# Substitutions in a minibinder against a DUF924 protein

The target is a DUF924 domain-containing protein from Alphaproteobacteria.

Target sequence: MQATPDTVLDFWFDPAHEPLWFVRDDTFDAAIEERFRSVFEAAARGDLDHWQATPRGALALVIVLDQFSRNLLRGDPATFAQDEKARAIADAALGGGDDERLETATERRFLYMPFMHSERLDDQARCVALFMARGEDQKSLESAIRHRDIIARFGRFPHRNAVLGRTSTPAEAEFLTEPGSSF

Starting binder sequence: SEDEEFVEEVKKFMKKQGLEEEVREFRKTLSLKKRVEMVILLKNNGFSKDDISAVLKEIVKIKKR

Computed backbone of the complex, before any changes:
């Protein structure tokens, strides 16, 4: 199946799929595997970099690299391997004003998401600033603040420790027992 | 007023932290009320002075586009 930016965006933003964005669902993961594994691999190789020529194309590419990676590679350290590339694409899109050309707050949420997923404190500050300056998505601003707080406290996301083979400190282990510590 | 008193506290805080350049650019880009609300929200969520500065610098960049 040939994929376009609209193929990716129509799938991701289908209202039936919204409840599945932030939970583990094996059927949803399987659908992404069947339809979008080759798209993810092409994106990772740079074969789809031309999608950045439009705001929707940049958003689609970010979703492939930042979101589909998490559906396709669950439990594998490679889950996070494209995060830097997704951030670079999001950064370039923001420099061109692409977020202003997207239609909805939800679309902008996913354009900004690579910064929320970064273990760098400066990326976290940027994510908070983006949602704060927009002023349209209070839930995402609150989430950005929580993500930033974790990085400020630990320098990393403790919930990734197991999959990355990182030993948790006692403080991280205690944090991991709290509701909402994994996302 | 209470807003004016709070604004003076924010100005003193930012000057004490060495953020004078950021204060000047911040004033140019946002309404006074919005600037105050942002700083309060960040402070109440435990952001350090350096972290508040980092967020404000990013907001200035976003608003200059």
């Amino acid at each position: 199946m040939q994929a376009t930016p609209d193929t990716v965006l129509d799938f991701w933003f289908d209202p039936a799929h919204e409840p599945l964005w932030f939970v583990r669902d094996d059927t949803f993961d399987a659908a992404i595997e069947e339809r979008f594994r080759s798209v993810f691999e092409a994106a990772a190789r740079g074969d789809l970099d031309h999608w950045q020529a439009t705001p929707r194309g940049a958003l689609a590419l970010v979703i492939v690299l930042d979101q589909f990676s998490r559906n396709l590679l669950r439990g594998d350290p490679a889950t996070f391997a494209q995060d830097e590339k997704a951030r670079a694409i999001a950064d370039a899109a923001l420099g061109g004003g692409d977020d202003e050309r997207l239609e909805t707050a939800t679309e902008r949420r996913f354009l900004y998401m690579p910064f929320m997923h970064s273990e760098r404190l400066d990326d976290q500050a940027r994510c908070v600033a983006l949602f704060m300056a927009r002023g349209e998505d209070q839930k995402s601003l609150e989430s950005a603040i929580r993500h930033r707080d974790i990085i400020a406290r630990f320098g990393r996301f403790p919930h990734r420790n197991a999959v990355l083979g990182r030993t948790s400190t006692p403080a991280e282990a205690e944090f991991l027992t709290e509701p909402g510590s994994s996302f | 007023s209470e807003d004016e008193e709070f604004v003076e506290e924010v100005k003193k805080f930012m000057k004490k932290q060495g953020l004078e350049e950021e204060v000047r650019e911040f004033r140019k880009t946002l309404s006074l009320k919005k600037r105050v609300e942002m700083v309060i929200l960040l402070k109440n969520n435990g952001f350090s002075k350096d972290d508040i500065s980092a967020v404000l610098k990013e907001i200035v960049k976003i608003k200059k586009r």

All structures here are computer models, and all effects on binding are predicted from them rather than measured.

## 1. Met38Arg, Phe47Tyr and Ile59Trp

In simulations, the variant with Met38Arg, Phe47Tyr and Ile59Trp is predicted to bind far less favorably than the starting binder, which remains the working design. Originally, binder Met38 and Ile59 rest against the target's Met132, while Phe47 lies against target Val128, Ile145 and Arg148. The variant cannot be placed reliably. Added charge and bulk near Met132 are plausible causes, but the three effects cannot be separated.

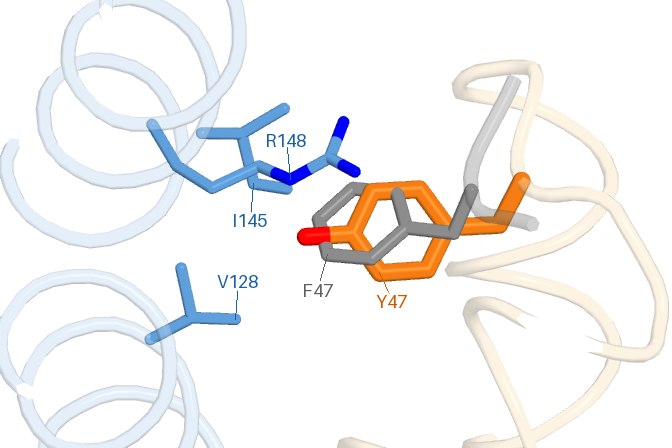
Phe47Tyr near target Val128, Ile145 and Arg148, with the variant overlaid on the earlier pose and the old side chain gray, the new one orange and target residues blue. Only one of the repeated predictions is pictured each time, with dashes for its possible hydrogen bonds; the text counts only contacts that most of the models share.

## 2. Leu41Val, Leu42Asp and Ile59Phe

With Leu41Val, Leu42Asp and Ile59Phe, the predicted outlook for binding is strongly negative. Both leucines, on the binder's third helix, originally touch the target's Met132. Val41 loses that contact, and Asp42 brings a negative charge near target Asp149. The binder shifts, Phe59 trades target Ala129 for Ala133, and contacts with target Ile145 disappear. Charge repulsion may contribute, and the working design stands.

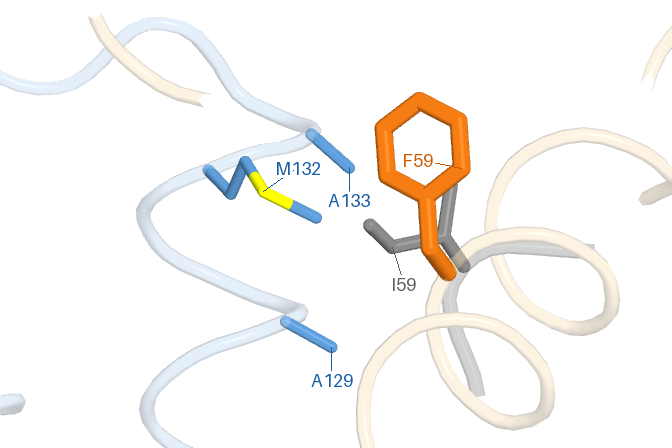
Ile59Phe with target Ala129, Met132 and Ala133.

## 3. Phe47Met

Given Phe47Met, the binder is predicted to engage the target more readily, and this becomes the working design. Position 47 lies in the loop between the binder's third and fourth helices. Methionine keeps the ring's contacts with target Ile145 and Arg148 but loses Val128. Elsewhere, binder Leu41 reaches target Leu141, and binder Lys63 loses its hydrogen bond to the backbone of target Ala133. These mixed changes do not clearly explain the gain.

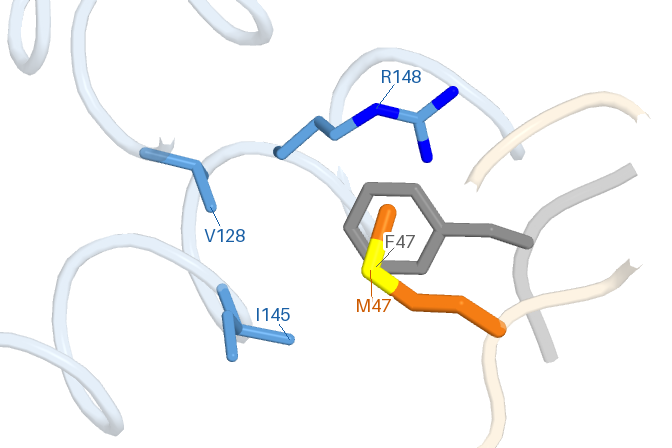
Phe47Met with target Val128, Ile145 and Arg148.

## 4. Leu42Ile

If the binder carries Leu42Ile, it is expected to bind much more weakly, so leucine stays. Leu42 sits against the target's Met132, whereas the isoleucine variant yields no trustworthy binding arrangement. The two residues are equally large, but isoleucine branches next to the backbone. This site therefore seems to depend on shape as well as hydrophobicity.

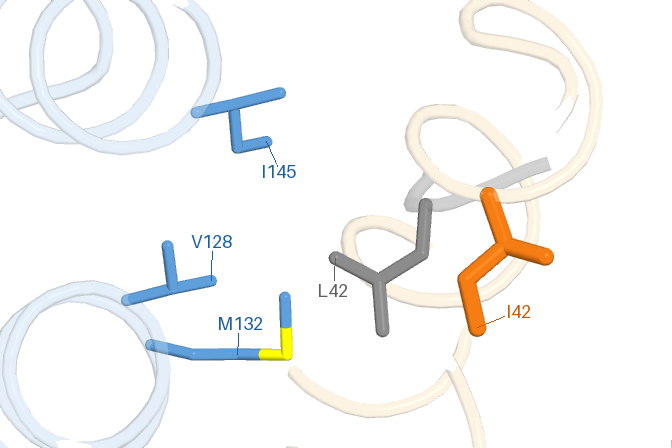
Leu42Ile with target Val128, Met132 and Ile145.

## 5. Leu41Thr

Consider Leu41Thr, which improves predicted binding and enters the working design. Leu41 touches the target's Leu141, while the shorter threonine touches Met132 instead. At the binder's C-terminus, Arg65 gains a salt bridge to target Glu100 but also approaches the positively charged target Arg134. Threonine may let the helix settle better against Met132, although Val41, similar in size, misses it in the shifted pose of variant 2.

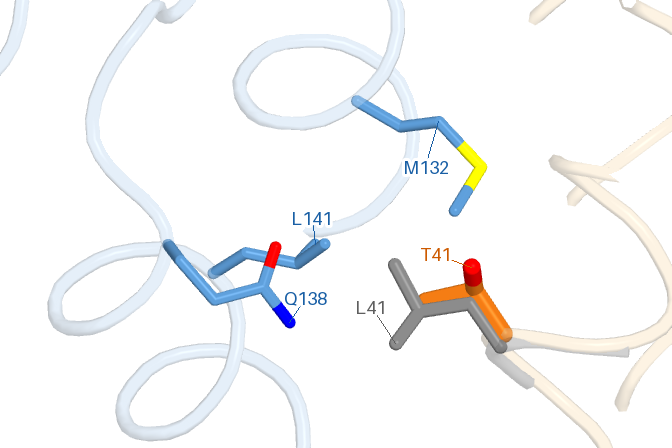
Leu41Thr with target Met132, Gln138 and Leu141.

## 6. Met47Trp

For Met47Trp, we would expect binding about on par with the working design, which keeps methionine. Tryptophan retains contact with the target's Arg148, exchanges Ile145 for Val128, and hydrogen-bonds to Asp149, as its ring NH allows. Binder Glu58 meanwhile loses touch with target Ala125. Gains and losses appear to cancel.

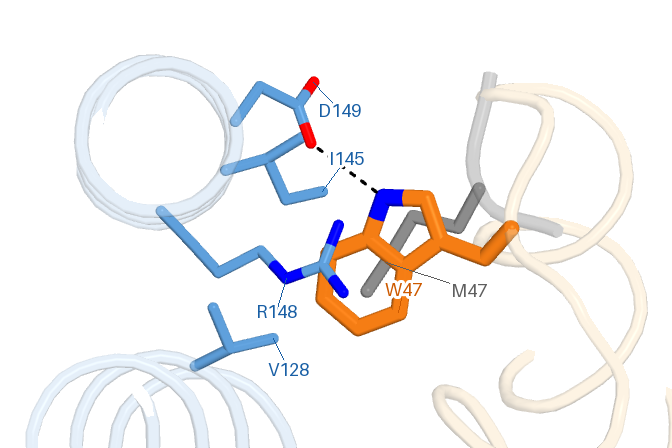
Met47Trp with target Val128, Ile145, Arg148 and Asp149.

## 7. Leu32Lys

In simulations of the complex, the Leu32Lys variant is predicted to bind about as favorably as the working design and is not carried forward. Neither residue at this position in the binder's third helix makes lasting contact with the target, which probably explains why a new charge matters so little.

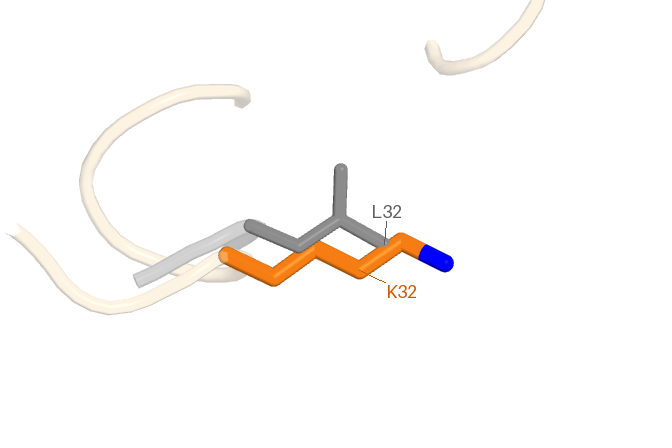
Leu32Lys, with no target residue close enough to be drawn.

## 8. Ile62Thr

The computed outlook for Ile62Thr is strongly negative, and isoleucine is retained. From the binder's fourth helix, Ile62 fits against the target's Ala129, Leu130 and Ala133. Threonine only grazes target Leu130 and Arg134, and binder Arg65 loses its salt bridge to target Glu100. Alanine-rich patches offer a shallow nonpolar surface, which the smaller, more polar threonine probably covers poorly.

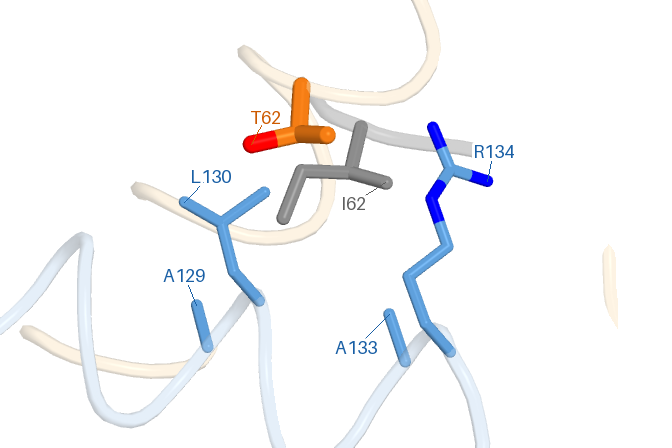
Ile62Thr with target Ala129, Leu130, Ala133 and Arg134.

## 9. Asn45Gln, Val55Ala and Ile62Met

With Asn45Gln, Val55Ala and Ile62Met, the binder is predicted to engage the target far less readily, so none is kept. In the working design, Asn45 touches the target's Ile145, Val55 covers target Ala125, Val128 and Ala129, and Ile62 covers the adjoining patch. No dependable complex emerges for the variant. Losing two branched side chains may spoil the helix's fit, though no single substitution can be blamed.

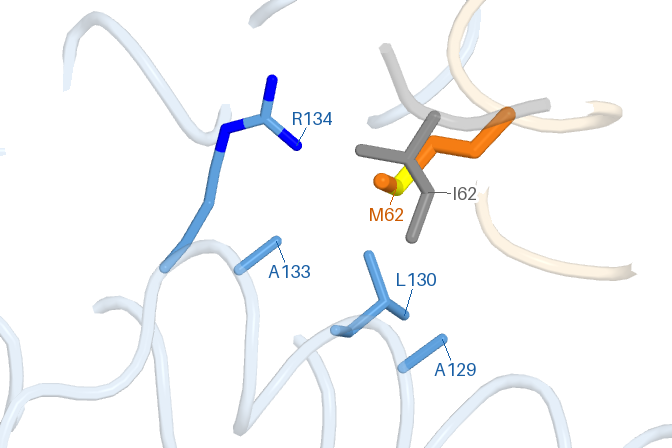
Ile62Met with target Ala129, Leu130, Ala133 and Arg134.

## 10. Asp51Trp

If we apply Asp51Trp, the modelled binding is much weaker, and aspartate stays. Asp51, early in the binder's fourth helix, lies against the target's Arg148 and forms a salt bridge with it. Tryptophan still touches Arg148 and also reaches target Leu121 and Ala125, but it carries no charge. The extra surface apparently cannot replace the ion pair.

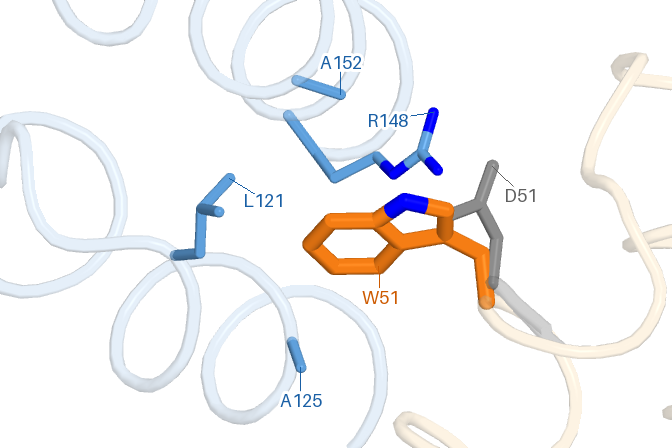
Asp51Trp with target Leu121, Ala125, Arg148 and Ala152.

## 11. Ile59Leu, Ile62Val and Arg65Leu

Consider Ile59Leu, Ile62Val and Arg65Leu, which together greatly worsen predicted binding and are set aside. Leu59 keeps the target's Ala129 but loses Met132, and Val62 keeps only Leu130 of its three target partners. Leu65 touches target Ala133 in place of arginine's salt bridges to Asp99 and Glu100. Thinner nonpolar packing is a plausible cause, but it is not tested apart from the lost charge.

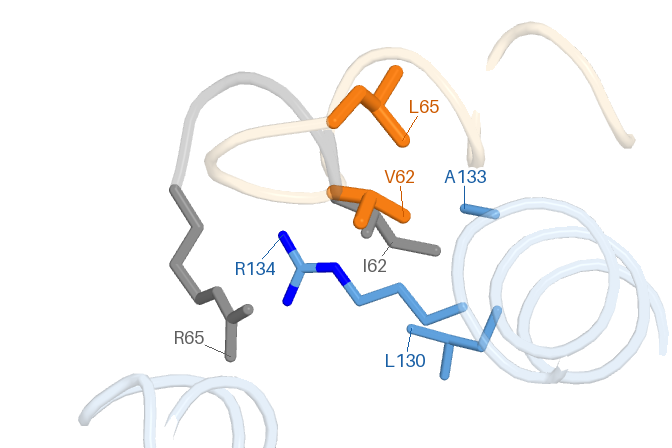
Arg65Leu and Ile62Val with target Leu130, Ala133 and Arg134, the old binder overlaid on the new pose.

## 12. Asp51Ile

For Asp51Ile, we would expect far weaker binding than for the working design, which is retained. Isoleucine touches the target's Arg148 without forming a salt bridge, and binder Met47 loses its own contact with that arginine. Two differently sized nonpolar replacements now give the same result, suggesting that the charge of Asp51 is what matters.

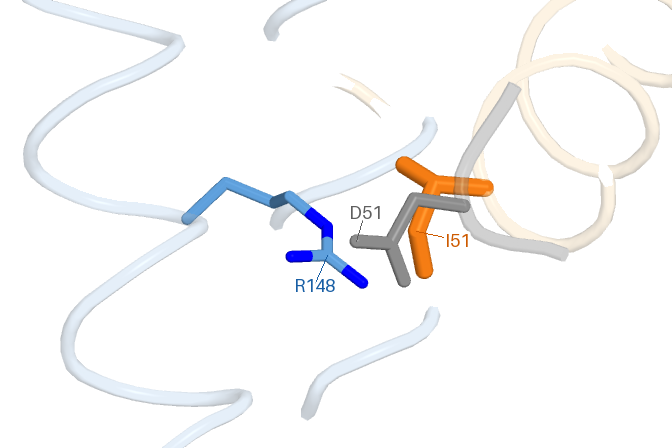
Asp51Ile with target Arg148.

## 13. Ser31Pro, Met47Trp and Lys63Leu

In simulations, the variant with Ser31Pro, Met47Trp and Lys63Leu is predicted to bind more favorably, and all three enter the working design. Binder position 31, in a loop, stays clear of the target. Trp47 now spans target Val128, Ile145 and Arg148 and hydrogen-bonds to Asp149. Leu63 only brushes target Ala133 and Arg134, but it removes a positive charge from beside that arginine.

Met47Trp alone is about neutral in variant 6, so the gain seems to need at least one of its companions. Relief of repulsion and a loop stiffened by proline are both possibilities.

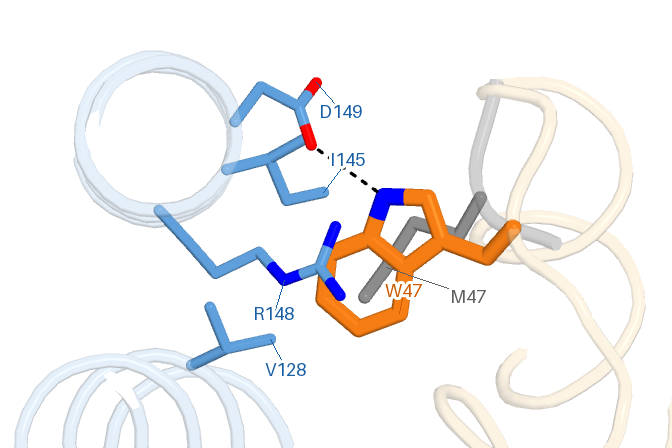
Met47Trp with target Val128, Ile145, Arg148 and Asp149.

## 14. Met38Leu

For Met38Leu, the predicted outlook is strongly negative, so methionine stays. Both side chains touch the target's Met132 from the binder's third helix, and the contacts alone do not explain the loss. Methionine's flexible, unbranched chain may fit in a way that leucine cannot.

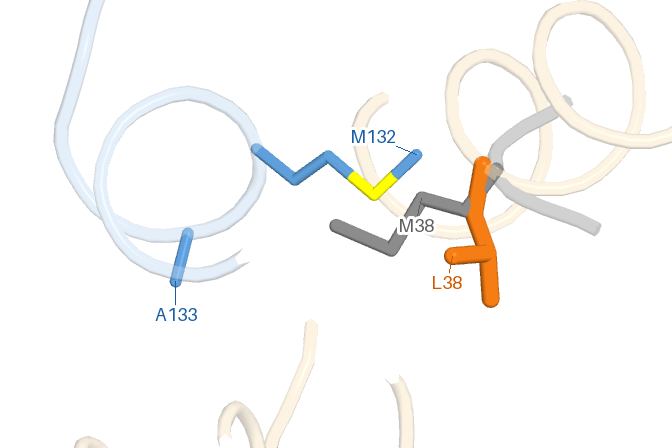
Met38Leu with target Met132 and Ala133.

## 15. Phe13Tyr

Given Phe13Tyr, the binder is predicted to bind much as before, and the working design is unchanged. Position 13 lies in the binder's first helix, where neither ring has a persistent target partner. The added hydroxyl presumably leaves the binding face undisturbed.

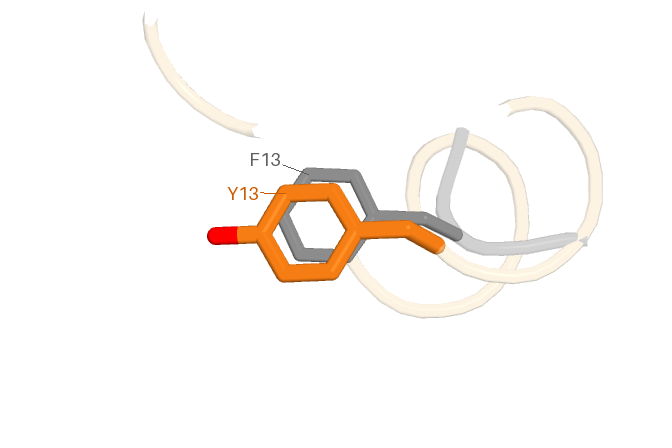
Phe13Tyr, with no target residue close enough to be drawn.

## 16. Arg65Lys

If the binder carries Arg65Lys, it is expected to bind about as strongly, and arginine is kept. Arg65 hydrogen-bonds to the backbone of the target's Leu94 and forms salt bridges with target Asp99 and Glu100, while sitting near the similarly charged Arg134. Lysine holds none of these contacts. Exposed interactions at a mobile chain end may be worth little, which also makes the Glu100 bridge an unlikely explanation for variant 5.

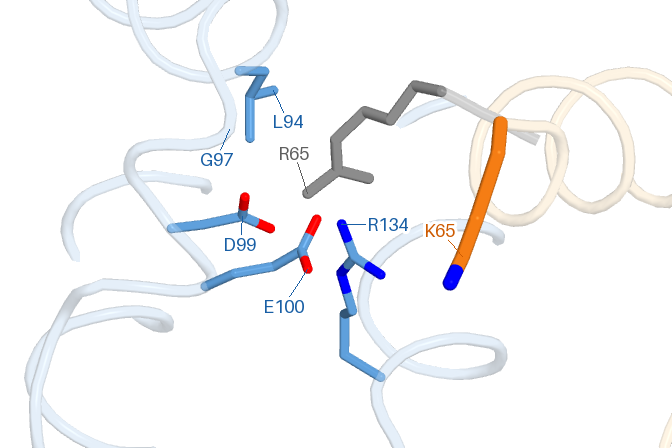
Arg65Lys with target Leu94, Gly97, Asp99, Glu100 and Arg134.

## 17. Asn45Ala, Val55Pro and Leu63Phe

Consider Asn45Ala, Val55Pro and Leu63Phe, which together sharply worsen modelled binding and are not kept. Ala45 scarcely reaches the target's Ile145, and Pro55 loses target Val128, although Phe63 settles against target Ala133 and Arg134. Binder Thr41 and Ile59 both lose target Met132, and Ile62 loses target Ala129. Proline lacks the backbone NH that a helix needs, so distortion could explain these scattered losses, but its effect is not isolated.

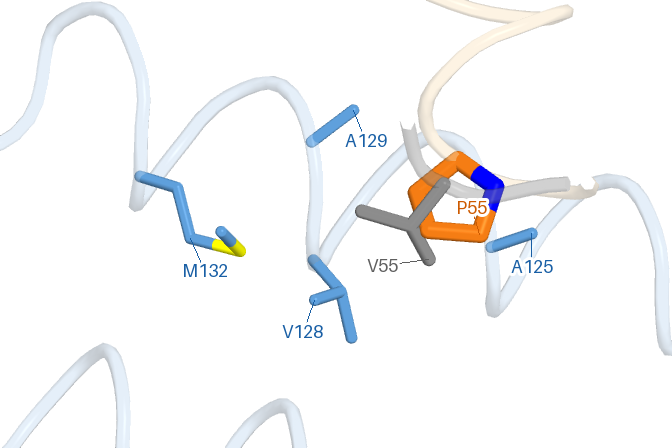
Val55Pro with target Ala125, Val128, Ala129 and Met132.

## 18. Leu42Phe, Asp51Thr and Ile62Gln

For Leu42Phe, Asp51Thr and Ile62Gln together, we would expect far weaker binding, and the working design stands. Phe42 extends from the target's Met132 to Val128 and Ile145, while binder Trp47 and Val55 lose Val128. Thr51 gives up the salt bridge to target Arg148. Gln62 keeps target Leu130 and gains a backbone hydrogen bond with Arg134, but leaves both target alanines. The losses at 51 and 62 echo earlier single substitutions, so phenylalanine's own effect is unknown.

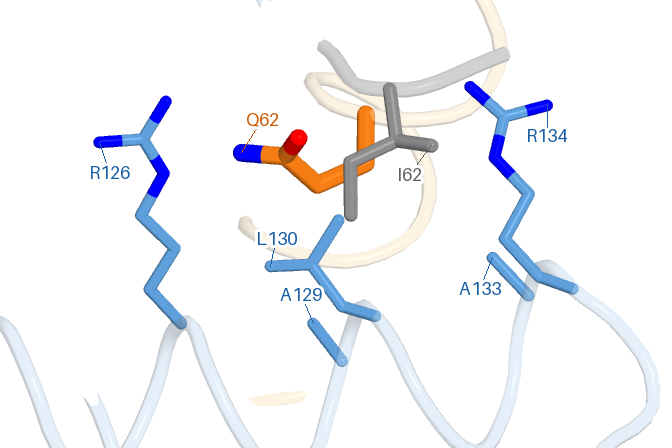
Ile62Gln with target Arg126, Ala129, Leu130, Ala133 and Arg134.

## The best design and what the target asks of a binder

Variant 13 is the best overall. It differs from the start by Ser31Pro, Leu41Thr, Phe47Trp and Lys63Leu, and it is predicted to bind far better, with a confidently modelled interface.

Final binder sequence: SEDEEFVEEVKKFMKKQGLEEEVREFRKTLPLKKRVEMVITLKNNGWSKDDISAVLKEIVKILKR

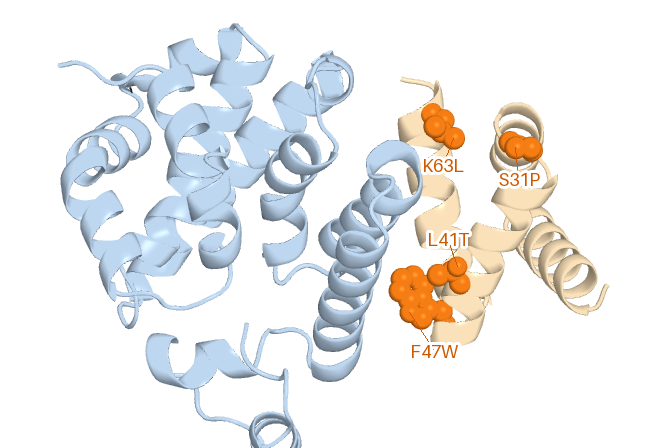
The whole final complex, with the target pale blue, the binder pale orange and side chains that differ from the start as orange spheres.

The predictions favor a closely fitted, largely nonpolar face against the target's helix from Ala125 to Ala133. Binder Met38, Thr41, Leu42 and Ile59 surround target Met132, while Val55, Ile59 and Ile62 cover the helix's alanines. The models prefer methionine to leucine at 38, threonine to leucine at 41, leucine to isoleucine at 42, and isoleucine to threonine at 62. Support for Val55, Ile59 and Asn45, which touches target Ile145, is less direct because they change only in combinations.

At the target's Arg148, the predictions favor a negative partner, binder Asp51, with methionine or tryptophan nearby at 47. An uncharged residue at 63 may help beside target Arg134, while positions 13, 32 and 65 tolerate the single substitutions tried. The models argue most clearly against removing the charge at 51, making 62 smaller and more polar, and treating similar hydrophobic residues as interchangeable at 38 and 42.